Researcher: What surface of the target are we looking at?

Modeller: A patch of beta strands and adjoining loops on a PhzF family phenazine biosynthesis protein from Streptomyces. The structures, and every judgement of whether a mutation strengthens, weakens or preserves binding, are computed rather than measured.

Researcher: The target sequence is: MTDYDVLRVFCAPNGGYGKELGVVREGARIPEAADRAALAAKLGFSETVFVDDPERGVIDIWTPSVRLPFAGHPCVGAGWLLDVPELVTPAGAVGVRLDGEFSWIEARAEWVPPRSLRQYATAREVEDLAVPPPGEWIYAWAWEDEAAGRVRARAFPGRGDGVEEDEATGAAALLLTESLGRALNITQGTGSQILTAPQPYGWVEIGGRVRLER

The starting design, a helical minibinder of 93 residues, is: MSEEEKEFILEKLEEIRENFREDMNKLRDFVDERFMFIDEILQELKKSGGLDEDEVEEAEEELRELRMEVRRILYKIEREFNREIDELMEKVQ

Here is the predicted structure of the unmutated complex.
Amino acid sequence: MTDYDVLRVFCAPNGGYGKELGVVREGARIPEAADRAALAAKLGFSETVFVDDPERGVIDIWTPSVRLPFAGHPCVGAGWLLDVPELVTPAGAVGVRLDGEFSWIEARAEWVPPRSLRQYATAREVEDLAVPPPGEWIYAWAWEDEAAGRVRARAFPGRGDGVEEDEATGAAALLLTESLGRALNITQGTGSQILTAPQPYGWVEIGGRVRLER
Amino acid sequence: MSEEEKEFILEKLEEIRENFREDMNKLRDFVDERFMFIDEILQELKKSGGLDEDEVEEAEEELRELRMEVRRILYKIEREFNREIDELMEKVQ
């Protein structure tokens, strides 16, 4: 029996919403990729993190079917759990910063797949969108309060595989932030919260509340 | 030690922790502002033709490494300080 933690990442201020993350703290006990793949598939979280070196922040990220070089909410959650100044991922070093209830990571647009960023006139329009037919990966967004940087967003992967909407998408929030060139406070999905801020040298911080579930 | 004396000492330890946290935040802000300023200079040199794209990329990588090293140092200082405060508070209880 492999022990693992379950975190919830990108929670609202009241602790609701967010995305689950499975974390196997002793990843070294499961060194083989095939065994990690099997466990990630069995656990069924959108991503599972295997920690290879907790002091250096070395992690391995899996969907139920494939290894990822980088993913947003896994790094936000792992950074919070491990309390290290950086994570080591195949994409590169991910800077980590904790400030009270928030865990922040640094990443680059080059590390994430392109997404179609679609702006709507109002937050109400975004909320009222029907799930589009399979096709492009769409990040639908609108200002709630442009002066304050508040955004309402919904994410539609478009794969036709039963995942019609993603509750919280750090990578898409990163791309939107790069595109707009300013800090954002994003409410996504049913109520998850993603904070972002541009950083020096072409980086973007992605921040979220994290809590331990079990 | 009396219950009143314990409570006084614990309050003082928490005050010291809070003051340290505030000072560390000020230091982090100062460091971030300096790196933001250096980034502005670097981008101006790129725009003016003073550095080409490869030179800018090389400088950005070096500055990121420096910034990460500073963050590692600050992390260690803060963690060690908090550990020592925790130990003192435990001894008072």
């Amino acid at each position: 029996m492999t022990d693992y933690d379950v975190l919830r990442v990108f929670c609202a201020p009241n602790g609701g919403y967010g995305k689950e993350l499975g974390v196997v703290r002793e990843g070294a006990r499961i060194p083989e990729a095939a065994d990690r793949a099997a466990l990630a598939a069995k656990l069924g979280f959108s991503e599972t993190v295997f920690v290879d070196d907790p002091e250096r922040g070395v992690i391995d990220i899996w969907t139920p079917s494939v290894r990822l070089p980088f993913a947003g909410h896994p790094c936000v959650g792992a950074g919070w759990l491990l309390d290290v100044p950086e994570l080591v991922t195949p994409a590169g070093a991910v800077g980590v910063r904790l400030d009270g209830e928030f865990s922040w990571i640094e990443a680059r647009a080059e590390w994430v797949p392109p997404r179609s960023l679609r702006q709507y006139a109002t937050a109400r329009e975004v909320e009222d969108l029907a799930v589009p037919p399979p096709g492009e990966w769409i990040y639908a967004w609108a200002w709630e309060d442009e002066a304050a940087g508040r955004v309402r967003a919904r994410a539609f992967p478009g794969r036709g595989d039963g995942v019609e909407e993603d509750e919280a998408t750090g990578a898409a929030a990163l791309l939107l932030t790069e595109s707009l060139g300013r800090a954002l406070n994003i409410t996504q999905g049913t109520g998850s919260q993603i904070l972002t801020a541009p950083q020096p040298y072409g980086w973007v911080e992605i921040g979220g509340r994290v809590r331990l579930e079990r | 030690m009396s219950e009143e004396e314990k409570e006084f000492i614990l309050e003082k330890l928490e005050e010291i922790r809070e003051n340290f946290r505030e000072d560390m935040n000020k230091l982090r802000d100062f460091v971030d502002e300096r790196f933001m300023f250096i980034d502005e200079i670097l981008q101006e040199l790129k725009k003016s033709g003073g550095l080409d794209e490869d030179e800018v990329e090389e400088a950005e990588e070096e500055l990121r490494e420096l910034r990460m090293e500073v963050r590692r140092i600050l992390y260690k200082i803060e963690r060690e300080f908090n550990r020592e405060i925790d130990e003192l508070m435990e001894k008072v209880q």

Mutations are always in the binder, and each mutant is made from the current lead and compared with it. Take D39F, in helix 1. Is its predicted effect on affinity positive, negative or null?

Modeller: The starting design has no reliable placement on the target, so D39 has no known partner. The predicted effect is negative. The mutant is also unplaced, leaving no contacts to explain why.

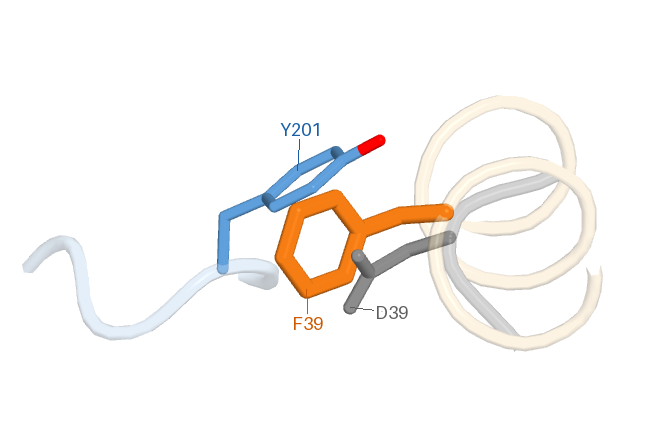
D39F near target Y201, with the old binder laid onto the new pose, the old side chain gray, the new one orange and target residues blue. The close-ups each come from a single predicted structure, whose polar contacts are dashed; the description keeps to bonds found in a majority of the models.

Researcher: Does R71V, in helix 2, enhance predicted affinity?

Modeller: R71 has no assignable partner either. No, predicted affinity is diminished. Trading a long, charged side chain for a short, branched one leaves the docking unresolved.

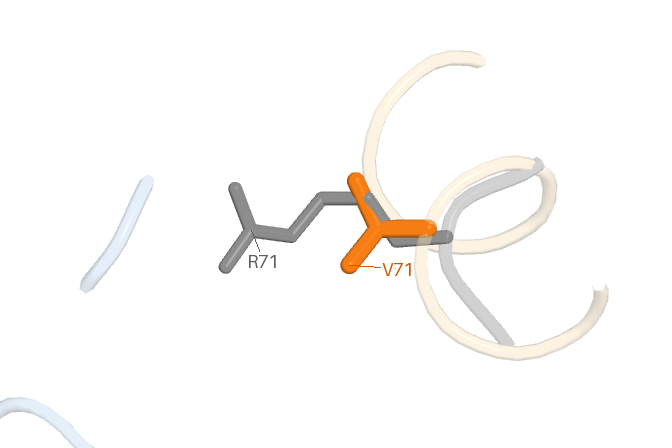
R71V, with the old binder laid onto the new pose and no target residue close enough to draw.

Researcher: Suppose that arginine became leucine, R71L. Would we expect a poorer binder?

Modeller: Yes, a poorer one. Leucine suits a helix better than valine, yet the binder still finds no convincing position.

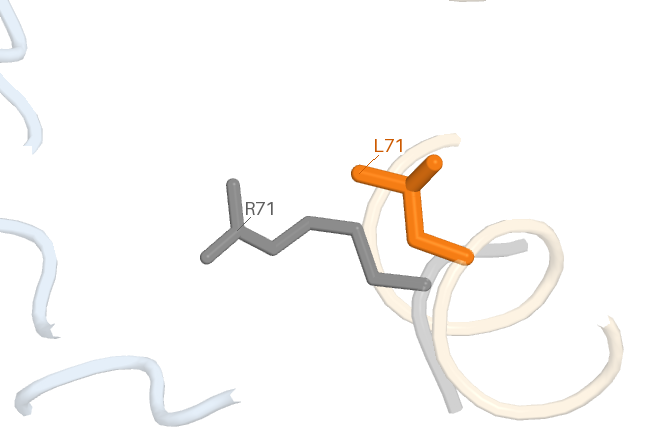
R71L, with the old binder laid onto the new pose and no target residue near enough to show.

Researcher: Compare R64H, also in helix 2, with the current lead. Which is predicted to bind more tightly?

Modeller: R64, like the rest, has no defined contacts. The mutant wins by a large margin and becomes the current lead. The binder now has a credible pose, in which H64 packs against target Y201 and W203 and hydrogen-bonds to W203. A compact, polar ring probably fits beside these aromatics better than a long, flexible arginine.

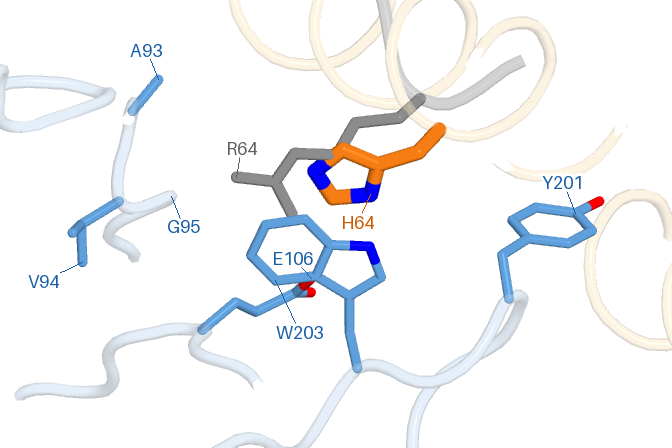
R64H with target A93, V94, G95, E106, Y201 and W203.

Researcher: How would you tag L63F, R72Q and Y75D together, all in helix 2: better, worse or a tie?

Modeller: L63 rests against target Y201. R72 lies on target P85 and E86, forming a salt bridge with E86, while Y75 touches P85 and hydrogen-bonds to the backbone of target D83. The prediction is far worse, with no dependable pose. Losing the salt bridge or bringing an aspartate near D83 could hurt, but no single mutation can be blamed.

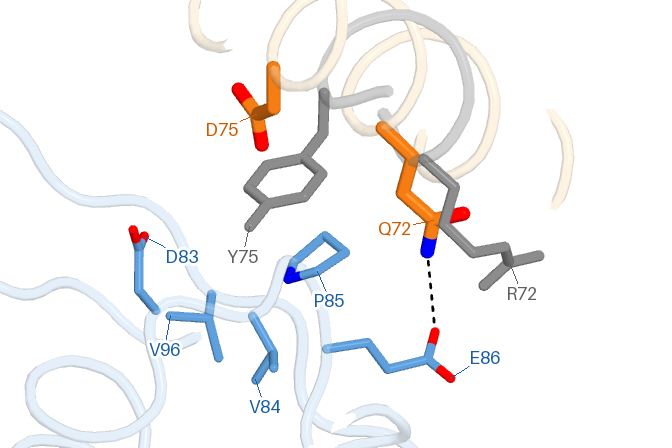
R72Q and Y75D with target D83, V84, P85, E86 and V96.

Researcher: What is the predicted effect of R71S on affinity?

Modeller: In the current lead, R71 forms a salt bridge with target E106. The effect is strongly negative, and the docking becomes uncertain. Serine lacks both reach and positive charge, and the need for that charge could also account for the valine and leucine results.

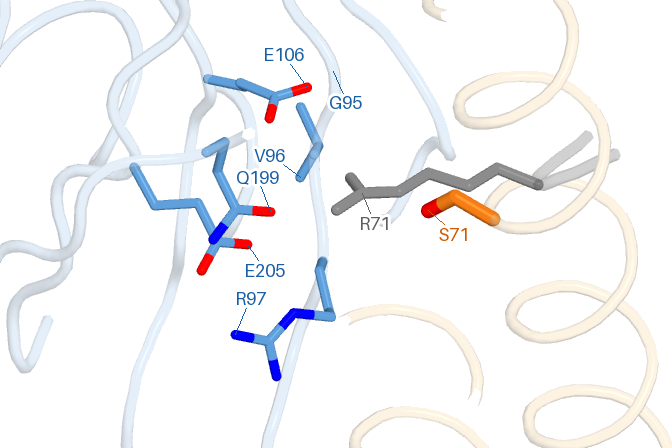
R71S with target G95, V96, R97, E106, Q199 and E205.

Researcher: Does R67D, one helical turn earlier, enhance predicted affinity?

Modeller: R67 also pairs with target E106. No, predicted affinity is greatly diminished, and no clear pose remains. Reversing the charge probably turns attraction to that glutamate into repulsion.

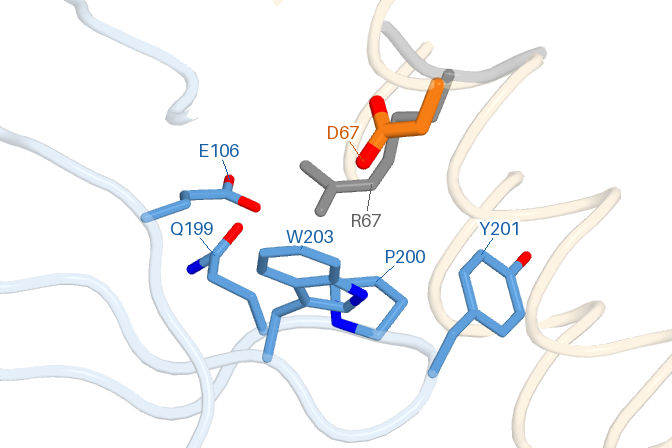
R67D laid onto the earlier design's pose, with target E106, Q199, P200, Y201 and W203.

Researcher: Suppose I38V were present in helix 1. Would we expect a poorer binder?

Modeller: I38 only grazes target Y201. No, it is predicted to be about as good, so I38 stays. Valine brushes the same ring, and such a marginal contact seems not to need the extra carbon.

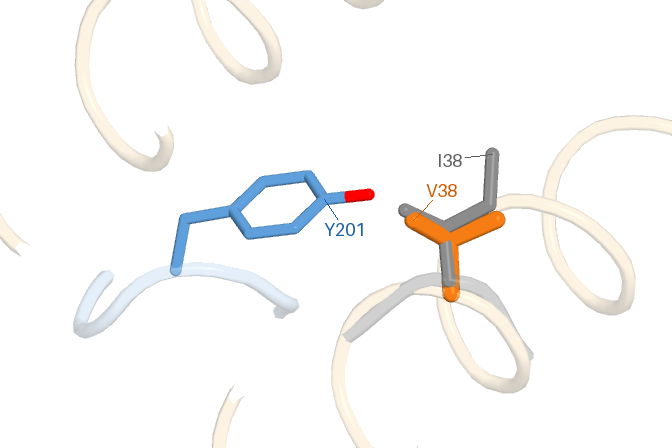
I38V beside target Y201.

Researcher: Which is predicted to bind more tightly, the current lead or M36Y in helix 1?

Modeller: M36 sits against target P200. Neither; they look equivalent, and M36 stays. Tyrosine packs on P200 and Q199 and hydrogen-bonds to Q199, but the added contacts bring no clear benefit.

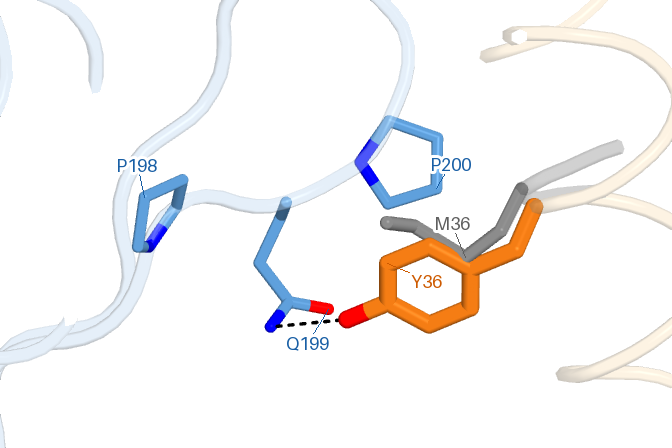
M36Y with target P198, Q199 and P200.

Researcher: Is L63V better, worse or a tie?

Modeller: L63 is the leucine leaning on target Y201. The prediction is far worse, and the binder loses its settled position. Valine may be too short to cover the ring, and its branching near the backbone is less favorable in a helix.

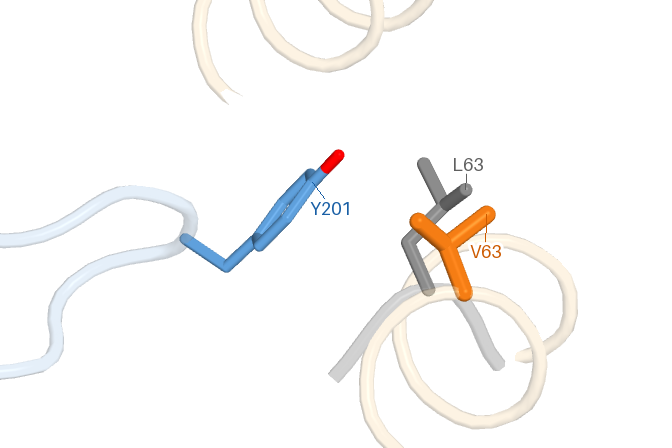
L63V beside target Y201.

Researcher: Is the predicted effect of R71H positive, negative or null?

Modeller: This replaces the arginine paired with target E106. Strongly negative, with no trustworthy pose. Histidine is shorter and mostly uncharged at neutral pH, so, like the other replacements here, it probably cannot supply the salt bridge.

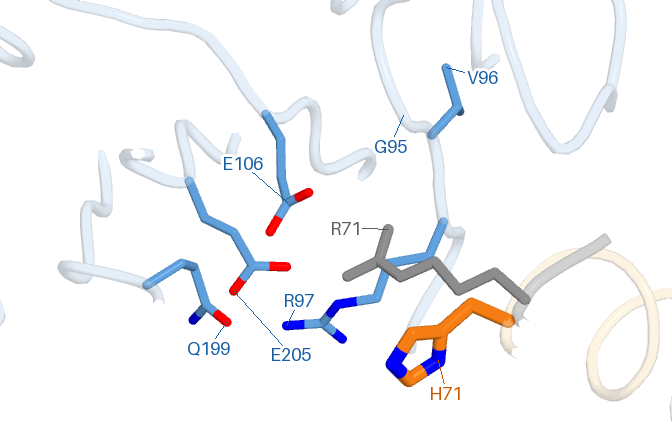
R71H with target G95, V96, R97, E106, Q199 and E205.

Researcher: Do M36E, L63A and R72V together enhance predicted affinity?

Modeller: On the target, M36 touches P200, L63 touches Y201, and R72 contacts P85 and pairs with E86. No, predicted affinity is greatly diminished and the placement is lost. Nonpolar packing and a salt bridge are put at risk together, so their contributions cannot be separated.

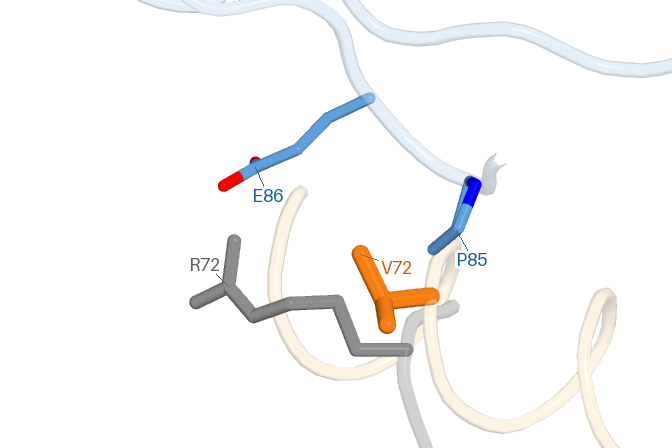
R72V with target P85 and E86.

Researcher: Suppose L63E, H64E and R72M were all present. Would we expect a poorer binder?

Modeller: L63 and H64 both meet target Y201, H64 also binds against W203, and R72 pairs with target E86 beside P85. Yes, a much poorer one is predicted, without a convincing pose. Glutamates may suit the aromatic patch badly, and methionine cannot form a salt bridge, but the cause is not isolated.

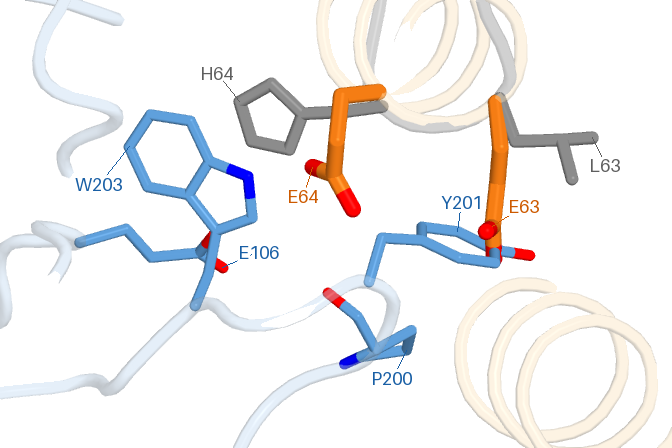
H64E and L63E laid onto the earlier design's pose, with target E106, P200, Y201 and W203.

Researcher: Compare M36F with the current lead. Which has the tighter predicted binding?

Modeller: M36 still rests on target P200. The mutant does, and it becomes the current lead. F36 spreads across target Q199 and P200, and aromatic rings often pack well on proline. Tyrosine reaches the same residues without a gain, so perhaps the cost of taking its hydroxyl out of water offsets the packing.

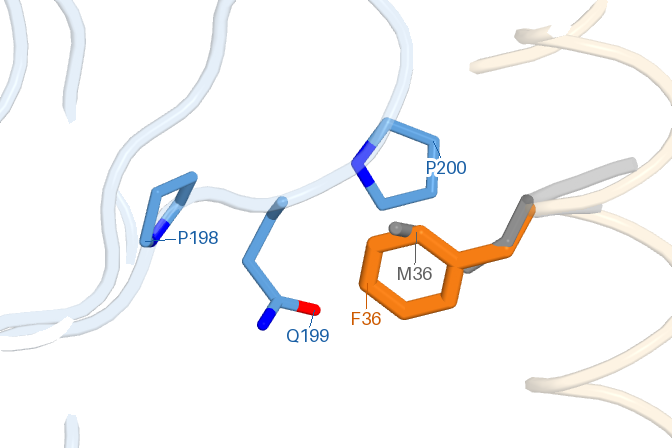
M36F with target P198, Q199 and P200.

Researcher: How would you tag D32N in helix 1, combined with M68R and Y75F in helix 2?

Modeller: D32 has no lasting target contact, and M68 only skims target G95 and E106. Y75 lies on target V84 and P85 and hydrogen-bonds to the D83 backbone. The prediction is better, so all three enter the current lead.

N32 hydrogen-bonds to target Q199, and R68 forms a salt bridge with target E86. F75 gives up the hydrogen bond but packs more broadly, against target D83, V84, P85, V96, R97 and L98. Elsewhere, binder R21 pairs with target D99, and binder R28 packs on target R97 despite their like charges. Binder D39 loses its packing on P200, and binder R71 its hydrogen bond to the V96 backbone. Better charge matching and wider packing may both help, but no one mutation can take the credit.

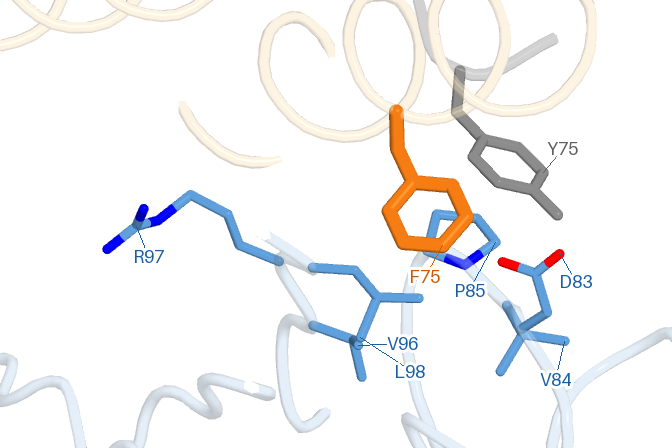
Y75F with target D83, V84, P85, V96, R97 and L98.

Researcher: What is the predicted effect of E60Q, in helix 2?

Modeller: E60 packs against target Y201. Null, so E60 stays. Glutamine keeps that contact, suggesting that shape matters more than charge here. Binder D39 loses a hydrogen bond to the Y201 backbone at no evident cost.

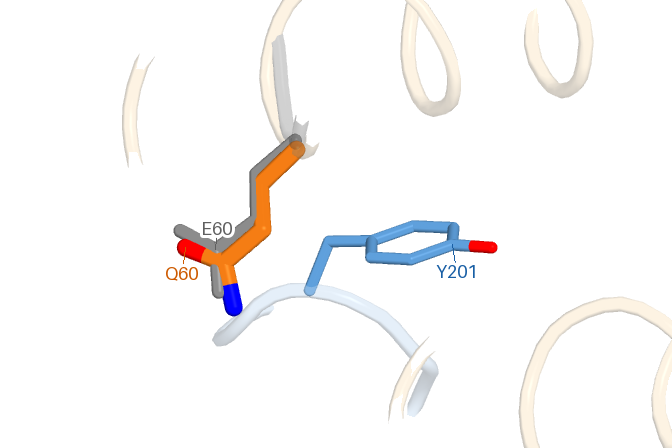
E60Q beside target Y201.

Researcher: Does L63F alone enhance predicted affinity?

Modeller: L63 still contacts target Y201. No, predicted affinity is comparable, and leucine stays. Phenylalanine covers the same ring, so this position seems to accept a large hydrophobic side chain. That points toward R72Q or Y75D in the earlier triple mutant, although the current lead has changed since.

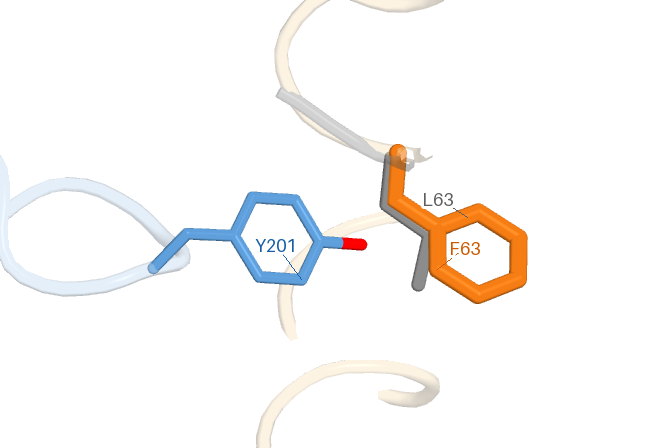
L63F beside target Y201.

Researcher: Suppose F35Y were present in helix 1. Would we expect a poorer binder?

Modeller: F35 packs on target P200 and Y201, and its backbone hydrogen-bonds to Y201. No, it is predicted to be about as good, so F35 stays. Tyrosine preserves those contacts, probably because the ring is retained. Binder R71 loses its salt bridge to target E106 without an apparent penalty, so that pairing may not be the whole explanation for the arginine's importance.

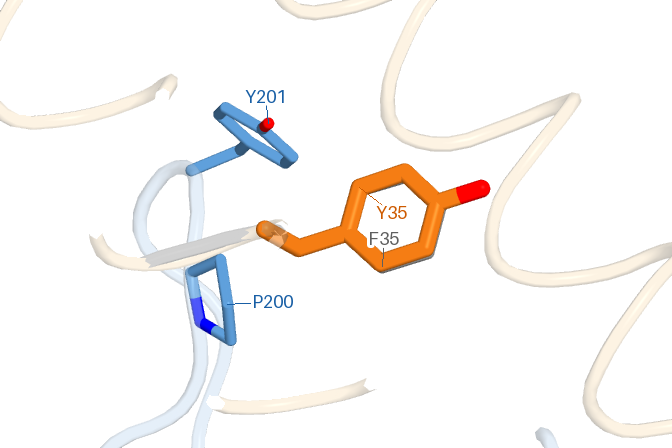
F35Y with target P200 and Y201.

Researcher: Which design is best overall?

Modeller: The one carrying D32N, M36F, R64H, M68R and Y75F. It has a well-defined modelled interface and is predicted to bind far better than the start.

Its sequence is: MSEEEKEFILEKLEEIRENFREDMNKLRDFVNERFFFIDEILQELKKSGGLDEDEVEEAEEELHELRREVRRILFKIEREFNREIDELMEKVQ

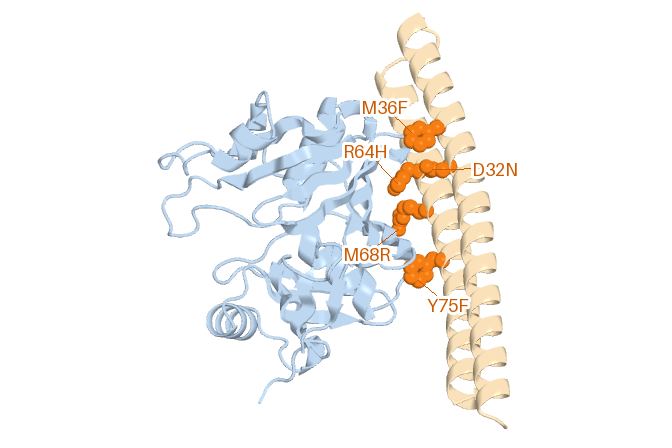
The final complex, with the target pale blue, the binder pale orange and side chains that differ from the start as orange spheres.

Researcher: What does this target want from a binder?

Modeller: The predictions favor rings and hydrophobic bulk around target P200, Y201 and W203: histidine at binder position 64, leucine or phenylalanine at 63, phenylalanine at 36, and phenylalanine or tyrosine at 35.

They also favor long, positive side chains facing the target's acids. Binder R67 and R71 pair with E106, and R71 reaches E205 too, despite nearby target R97. Binder R68 and R72 pair with E86, R21 with D99, and R83 with D83. Binder F75 covers the patch around target P85 and V96, and N32 bonds to Q199, but the support for positions 32, 68, 72 and 75 comes only from combined mutations.

Conservative changes at binder positions 38 and 60 look neutral. What the predictions disfavor is a short, branched side chain at 63, a negative charge at 67, and shorter, uncharged replacements for arginine at 71.